# Fitting a helical minibinder to a bacterial S4 domain protein

The site on this bacterial S4 domain protein posed a familiar chemical problem: its hydrophobic side chains lay among charged and polar ones. A binder had to cover the greasy surface while compensating any polar group it pulled away from water. All structures here were generated by a model, and all effects on binding were predicted from them rather than measured.

Target sequence: MQEYNAFHLRKSKKEIGMKFELNGEFIRLGDLLKAAGLTGTGGEAKQAVQDGLVNVDRKVCTERGHKIRAGQKVQFKDQTIEVVEQAK

Starting binder, 90 residues long: SLPTLQELLEDLKDLVIEGASPETIREAMIMIRRVMKSEGTYSEKNFEGLKRIYEYLKSKDKKGALSFIEKNIPSPGLRNYLIHQFSKLQ

Modelled complex:
């Protein structure tokens, strides 16, 4: 399920990264890649994940439905996405 | 822990740009093959394609490399990743 948290993404300046604010308990890996703008389509995200090109917490993850929670980091295309709780 | 395919592909790019020795490039390719097999993403055509792309980078033939990747890397995720990686080169 696509999360509307895409509007709260923030890019880390010096460490080549961005922050993604969760609107719920988790976001699925494929949805996160699309929401972060690192893939154009869900098919593109599926292909990248299935080909072993996406890391979660520095370990390869080939399951695009894998649940990503606050505190986790996702690496793809020279970018690191830090997933955080939504600010109150 | 073992390096990931993404980490190895970035290392290979840097090694080629820095003019690393053929022996160093061969060692990197051996590790890439190992990791691809360990992750279940190995195919002979993908791997042989990676080996050939190195020669285009050595000759600074970016357009040739991108054309080769589009025609000779069958796995779509790997193909798109390599196109992204090499499009950023001068």
């Amino acid at each position: 399920m696509q999360e509307y948290n895409a509007f709260h993404l923030r890019k880390s300046k010096k460490e080549i990264g961005m922050k993604f604010e969760l609107n719920g308990e988790f976001i699925r890996l494929g949805d996160l890649l699309k929401a972060a703008g690192l893939t154009g389509t869900g098919g593109e995200a599926k292909q990248a994940v299935q080909d072993g090109l996406v890391n979660v917490d520095r370990k390869v993850c080939t399951e695009r439905g894998h649940k990503i929670r606050a505190g986790q980091k996702v690496q793809f295309k020279d970018q690191t996405i830090e997933v955080v709780e939504q600010a109150k | 822990s073992l390096p990931t395919l993404q980490e190895l592909l970035e290392d290979l790019k840097d090694l080629v740009i820095e003019g690393a020795s053929p022996e160093t490039i061969r060692e990197a390719m051996i590790m890439i093959r190992r990791v691809m097999k360990s992750e279940g993403t190995y195919s002979e055509k993908n791997f042989e394609g990676l080996k050939r792309i190195y020669e285009y980078l050595k000759s600074k033939d970016k357009k040739g490399a991108l054309s080769f990747i589009e025609k000779n890397i069958p796995s779509p995720g790997l193909r798109n990743y390599l196109i992204h990686q090499f499009s950023k080169l001068q």

In the starting model, binder helices 1 and 5 met the target around its D51, L53, F76 and K77, while helix 2 reached target V60. Each mutant was made from the best design so far, called the incumbent, and compared with it.

## Helix 3 and the surface facing target D51, L53 and K77

G49V left the binder's predicted hold on the target far looser than the incumbent's. Binder G49, in helix 3, had no lasting contact with the target, and the mutant could not be placed reliably, so contacts did not explain the loss. A branched valine may have crowded the binder's own fold.

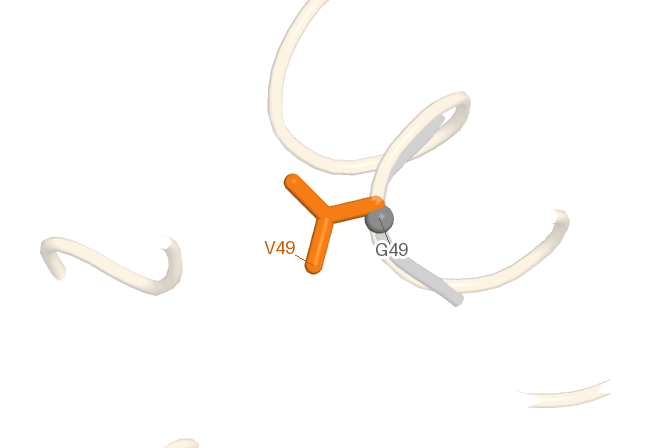
G49V is laid onto the incumbent's pose with the old side chain gray and the new one orange; target residues, blue in the close-ups, are too distant to appear here. Each close-up shows one of several predicted models, with close polar atoms joined by dashes; the text goes by what most predictions agree on, which may be fewer bonds.

With Q6E included, the binder was expected to fall far short of the incumbent. Binder Q6, in helix 1, had hydrogen-bonded to the backbone of target L53, Q75 and K77 and rested against F76. The mutant had no dependable pose. Glutamate has nearly the shape of glutamine, but its charged side chain cannot donate hydrogen bonds, which probably made it a poor partner for backbone carbonyls.

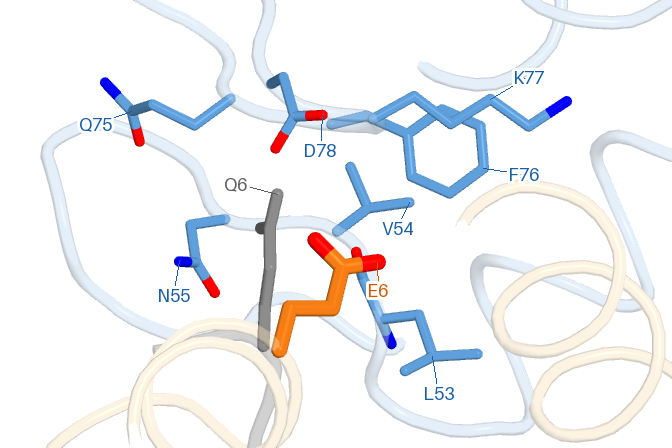
Q6E is overlaid on the incumbent's pose among target residues including L53, Q75, F76 and K77.

S75H was evaluated, and this mutant was predicted to bind far more weakly than the incumbent. Binder S75, in the loop before helix 5, had only grazed target D51, yet with histidine the binding mode became uncertain. Serine often caps the start of a helix, and a bulky ring may have disturbed that geometry.

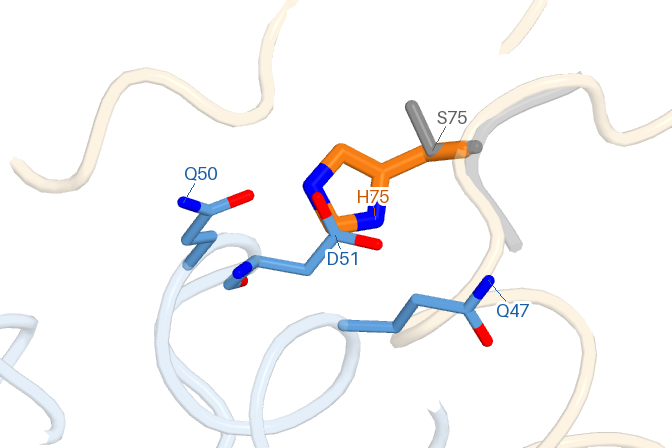
S75H appears on the incumbent's pose beside target Q47, Q50 and D51.

L9F greatly loosened the modelled grip relative to the incumbent. Binder L9, in helix 1, had made only glancing contact with target L53, and no trustworthy complex emerged with phenylalanine. Light contact need not mean spare room, and the larger ring may not have fitted.

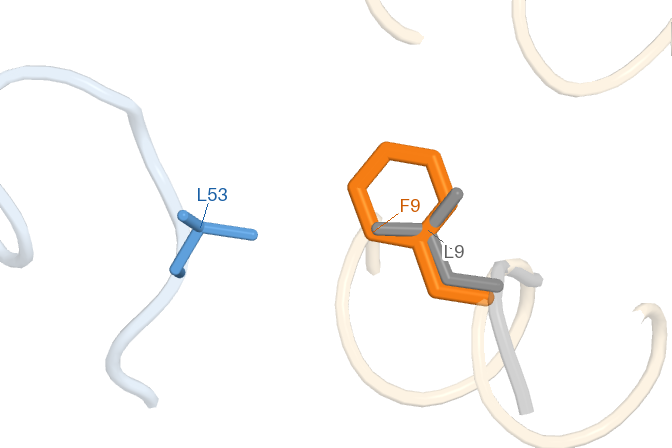
L9F is superimposed on the incumbent's pose near target L53.

Carrying H84R, the binder was predicted to trail the incumbent by a wide margin. Binder H84, in helix 5, had lain against target K77, whereas the mutant could not be positioned with confidence. Replacing a mostly neutral ring with a flexible cation plausibly introduced repulsion from that lysine.

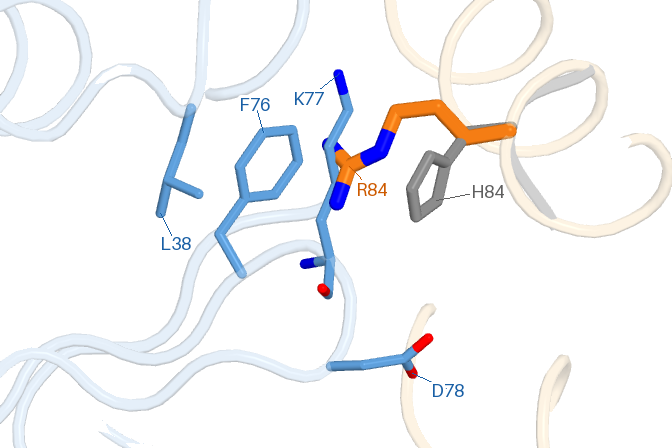
H84R is set on the incumbent's pose with target L38, F76, K77 and D78.

The L78T mutant was computed to bind much more weakly than the incumbent. Binder L78, in helix 5, had hydrogen-bonded through its backbone to target D51 and leaned on target L53. The mutant's contacts were unresolved. Threonine is shorter, more polar and less suited to helices, so both packing and backbone geometry may have suffered.

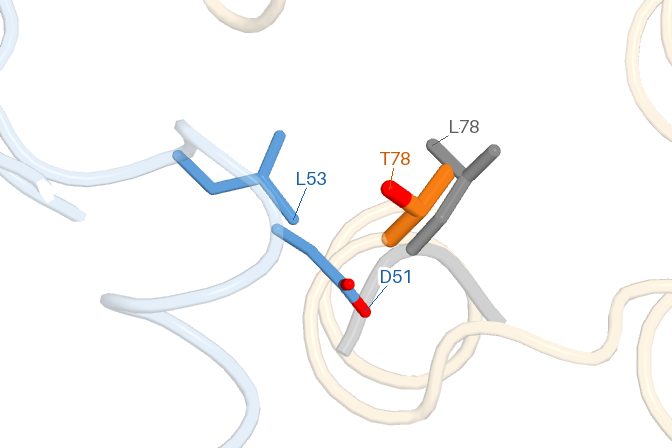
L78T is laid onto the incumbent's pose next to target D51 and L53.

L5K left the predicted hold about as it was, and the incumbent stayed. Binder L5, in helix 1, had packed against target L53, while the lysine instead hydrogen-bonded to the backbone of target D51. Binder Q6 gained packing with target L53, but the hydrogen bonds from binder T4 to target N55 and from the binder's L78 backbone to target D51 disappeared. The gains and losses apparently cancelled.

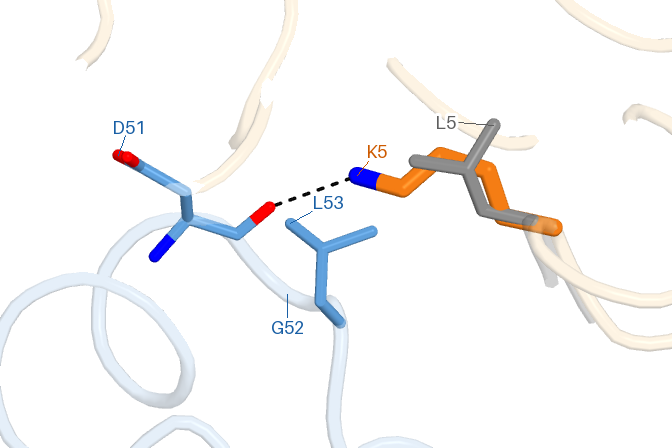
L5K is shown with target D51, G52 and L53, the old binder laid onto the new pose.

With G77K in place, the binder was expected to underperform the incumbent severely. Binder G77, near the start of helix 5, had made a backbone hydrogen bond to target D51, and the mutant found no convincing pose. Lysine beside aspartate looks attractive on charge alone, but such a close backbone approach probably left no space for a long side chain.

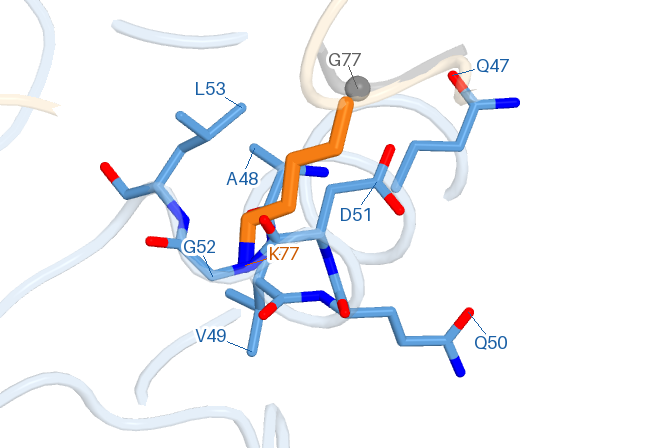
G77K is overlaid on the incumbent's pose against the target stretch from Q47 to L53.

On evaluation, N80Y gave far weaker predicted binding than the incumbent. Binder N80, in helix 5, had brushed target E44 and Q47, and the mutant's placement was unreliable. Such faint contacts explained little, although a large aromatic ring may have crowded this polar edge.

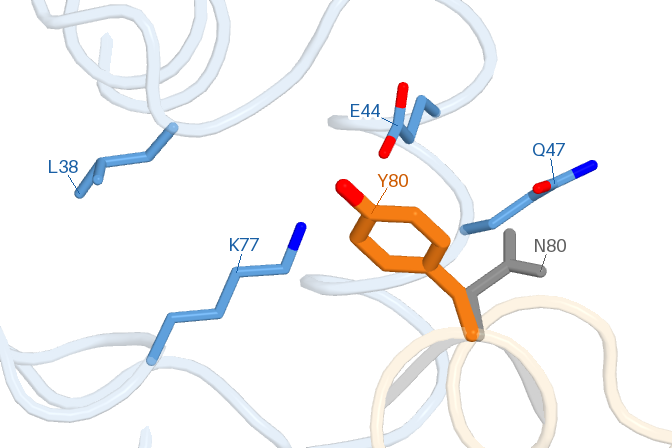
N80Y appears on the incumbent's pose with target L38, E44, Q47 and K77.

Y81E made the computed hold far looser than the incumbent's. Binder Y81, in helix 5, had nestled against target L53, F76 and K77, and no credible arrangement was found with glutamate. Any attraction to the lysine seemingly could not make up for replacing a broad ring with a charge beside hydrophobic residues.

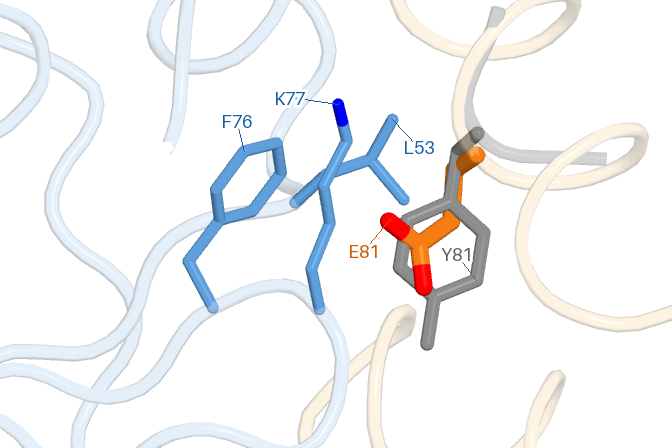
Y81E is placed on the incumbent's pose beside target L53, F76 and K77.

## Opposite target V60 and L53

As long as it carried E39G, the binder was predicted to underperform the incumbent. Binder E39, in helix 2, had rested on target V60, while the mutant's pose was uncertain. Glycine removes the side chain and makes a helix more flexible, and either effect could have contributed.

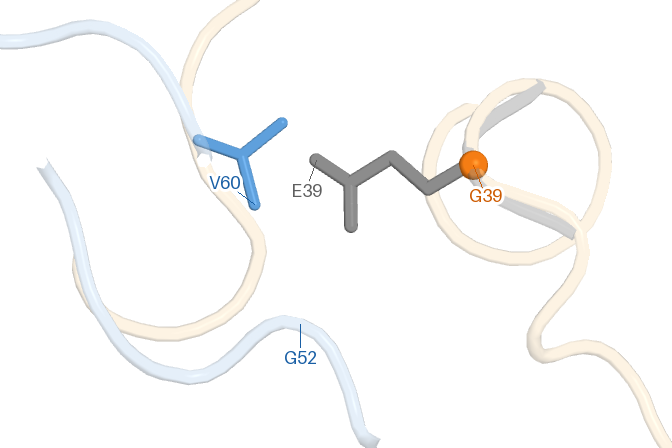
E39G is laid onto the incumbent's pose near target G52 and V60.

E39A was evaluated, and its modelled binding was weaker than the incumbent's. Alanine only skimmed target V60 and T62. Binder Q6 also lost its hydrogen bonds to the backbone of target L53 and Q75, and binder L78 lost its packing with target L53. Because alanine favors helices, flexibility alone seemed unlikely to explain both results at this position; side-chain reach or charge probably mattered.

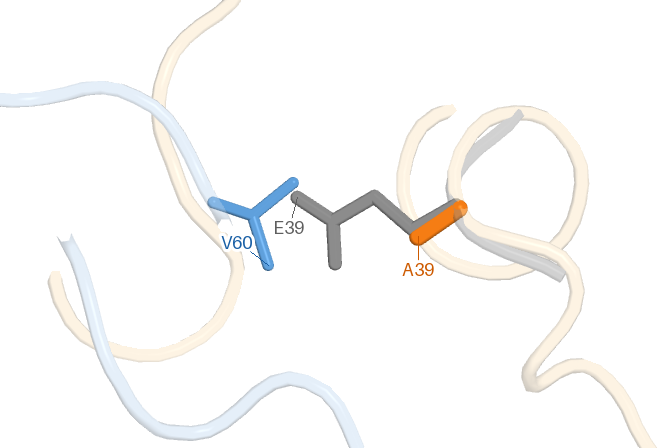
E39A is shown beside target V60, with the old binder laid onto the new pose.

L78Y loosened the predicted hold compared with the incumbent. Binder L78 had engaged target D51 and L53, but the tyrosine mutant could not be placed reliably. Since both a smaller and a larger replacement fared worse, this position appeared to prefer leucine's size and aliphatic character.

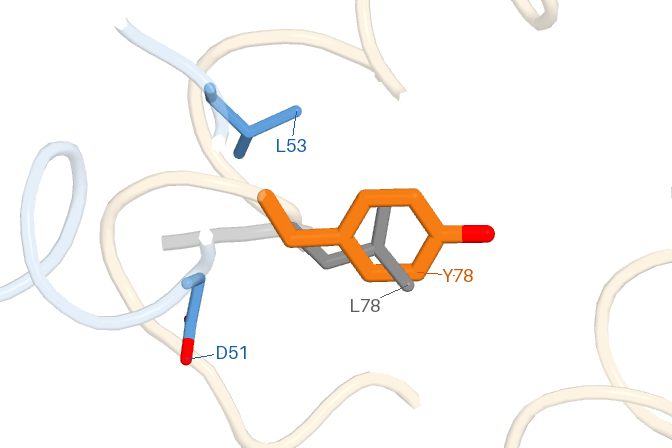
L78Y is superimposed on the incumbent's pose with target D51 and L53.

## Along the binder's helices

With E18Q included, the binder was predicted to outbind the incumbent, and this mutant took its place. Binder E18, in helix 1, had no persistent target contact, and glutamine merely grazed target F7. Elsewhere, binder P3 and E7 gained packing against target H8, and binder Q6 hydrogen-bonded to target N55. Q6 gave up its bonds to the backbone of target L53 and Q75, and binder L78 its packing with L53.

The same losses had accompanied E39A, so they could not by themselves have decided either outcome. Removing a negative charge may have helped helix 1 settle against the target's N-terminal helix, an indirect effect that the edited residue's own contact did not explain.

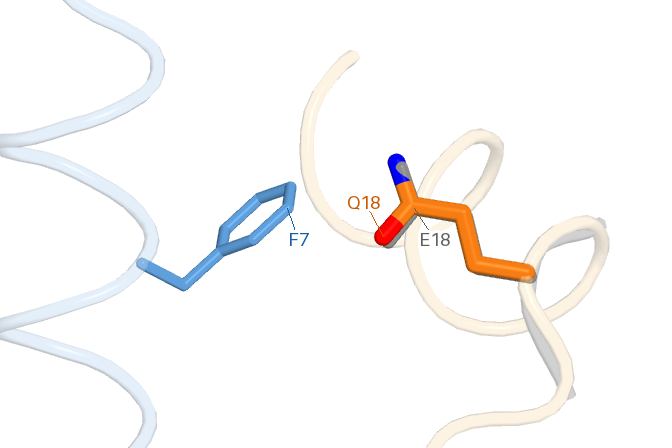
E18Q is shown near target F7, with the old binder laid onto the new pose.

E39D, evaluated on top of E18Q, was computed to bind more strongly than the incumbent and was carried forward. Aspartate kept the contact with target V60. Binder Q6 recovered its bonds to the backbone of target L53 and Q75 and gained packing with F76, while releasing N55; a hydrogen bond from binder N80 to target Q47 was also lost. Unlike glycine and alanine, aspartate preserved the carboxylate, and its shorter reach may have allowed better seating.

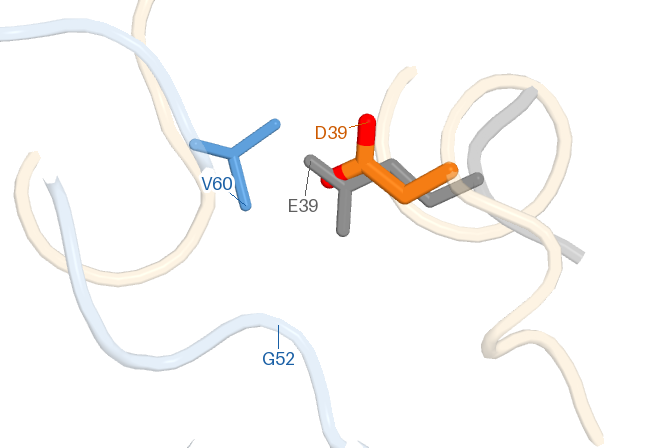
E39D is shown with target G52 and V60.

H84W tightened the predicted hold relative to the incumbent, and the edit was kept alongside E18Q and E39D. Where histidine had met only target K77, tryptophan spread across K77 and D78. Binder Q6 lost its bond to the backbone of target Q75, and binder Y81 its packing with target F76. The earlier H84R was made in a different background, but together the two suggested a preference for a broad, uncharged ring, which can lie along a lysine's hydrocarbon stem without repelling its tip.

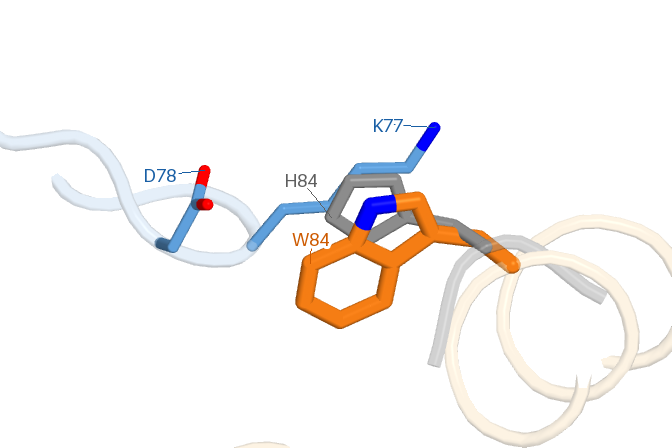
H84W is shown against target K77 and D78.

With L8A, the binder was expected to track the incumbent closely, and the edit was not kept. Binder L8, in helix 1, had packed against target Y4, whereas alanine made no sustained contact. Binder D11 also let go of target Y4, and binder P3 of target H8. In exchange, binder Q6 gained packing with target L53 and a hydrogen bond to Q75, and binder E10 formed a salt bridge with target K13, which may have offset the losses.

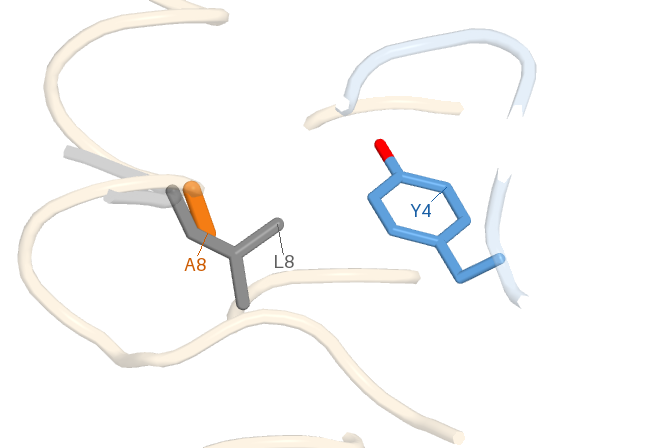
L8A is shown beside target Y4.

The A28L mutant was predicted to bind about as strongly as the incumbent, which was retained. Alanine and leucine at this helix 2 position both touched target Y4. Binder D11 gained a salt bridge with target R10 but lost packing with F7, while binder P3 and E7 parted from target H8. The extra hydrophobic bulk seemed only to redistribute contacts.

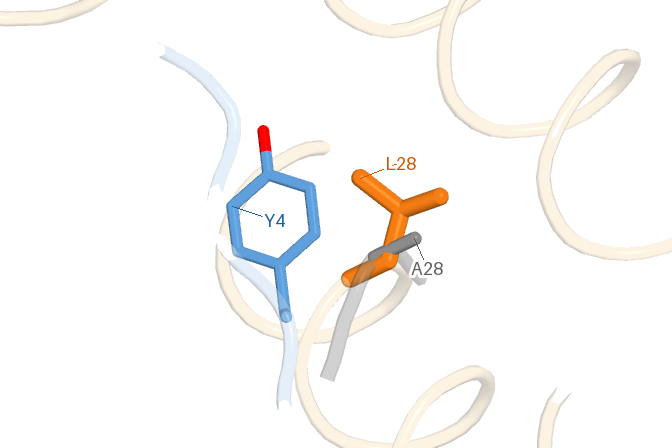
A28L is shown next to target Y4.

Y54F left the modelled hold essentially unchanged from the incumbent's and was not adopted. Neither side chain at this helix 3 position kept contact with the target, and the hydroxyl appeared dispensable.

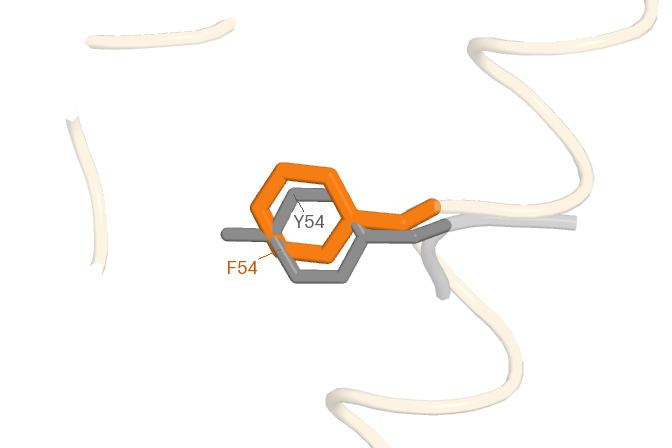
Y54F is shown with no target residue near enough to be drawn.

## What this target wants from a binder

The best design combined E18Q+E39D+H84W. It was predicted to bind far better than the starting binder, and its interface was modelled with confidence.

Final sequence: SLPTLQELLEDLKDLVIQGASPETIREAMIMIRRVMKSDGTYSEKNFEGLKRIYEYLKSKDKKGALSFIEKNIPSPGLRNYLIWQFSKLQ

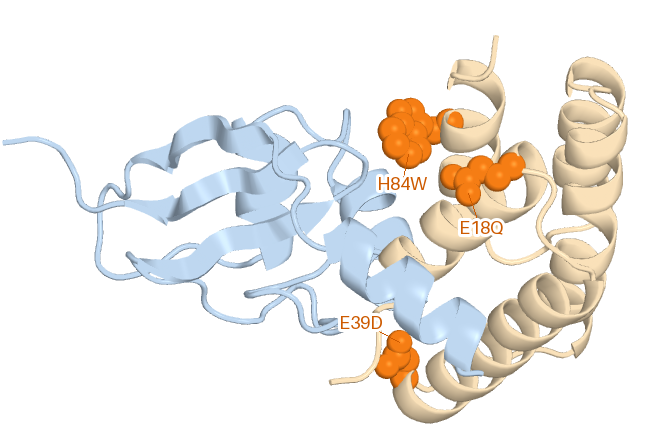
The whole final complex is shown with the target pale blue, the binder pale orange and the side chains changed by E18Q+E39D+H84W as orange spheres.

The predictions favored a close fit around target D51, L53, F76 and K77. On the binder, that meant a glutamine amide at position 6 to bond with the target's backbone, glycine at 77 and leucine at 78 to present their backbone to D51, and aromatic rings at 81 and 84 to lie against K77. They also favored a short acidic side chain at 39, beside target V60, and neutral glutamine over glutamate at 18.

The final model also engaged the target's N-terminal helix. Binder L15 and M31 packed against target Y4, binder D11 hydrogen-bonded to target Y4 and H8, and binder D11 and D14 formed salt bridges with target K11. Those binder positions were never varied, so their importance remained untested, while nearby positions 8 and 28 each tolerated a change in size.

The predictions argued against new charges at binder positions 6, 77, 81 and 84, against the bulkier residues tried at 9, 49, 75, 78 and 80, and against cutting position 78 down to threonine or 39 to alanine or glycine. In particular, they did not reward placing an opposite charge beside a charged target residue at the expense of an existing close fit.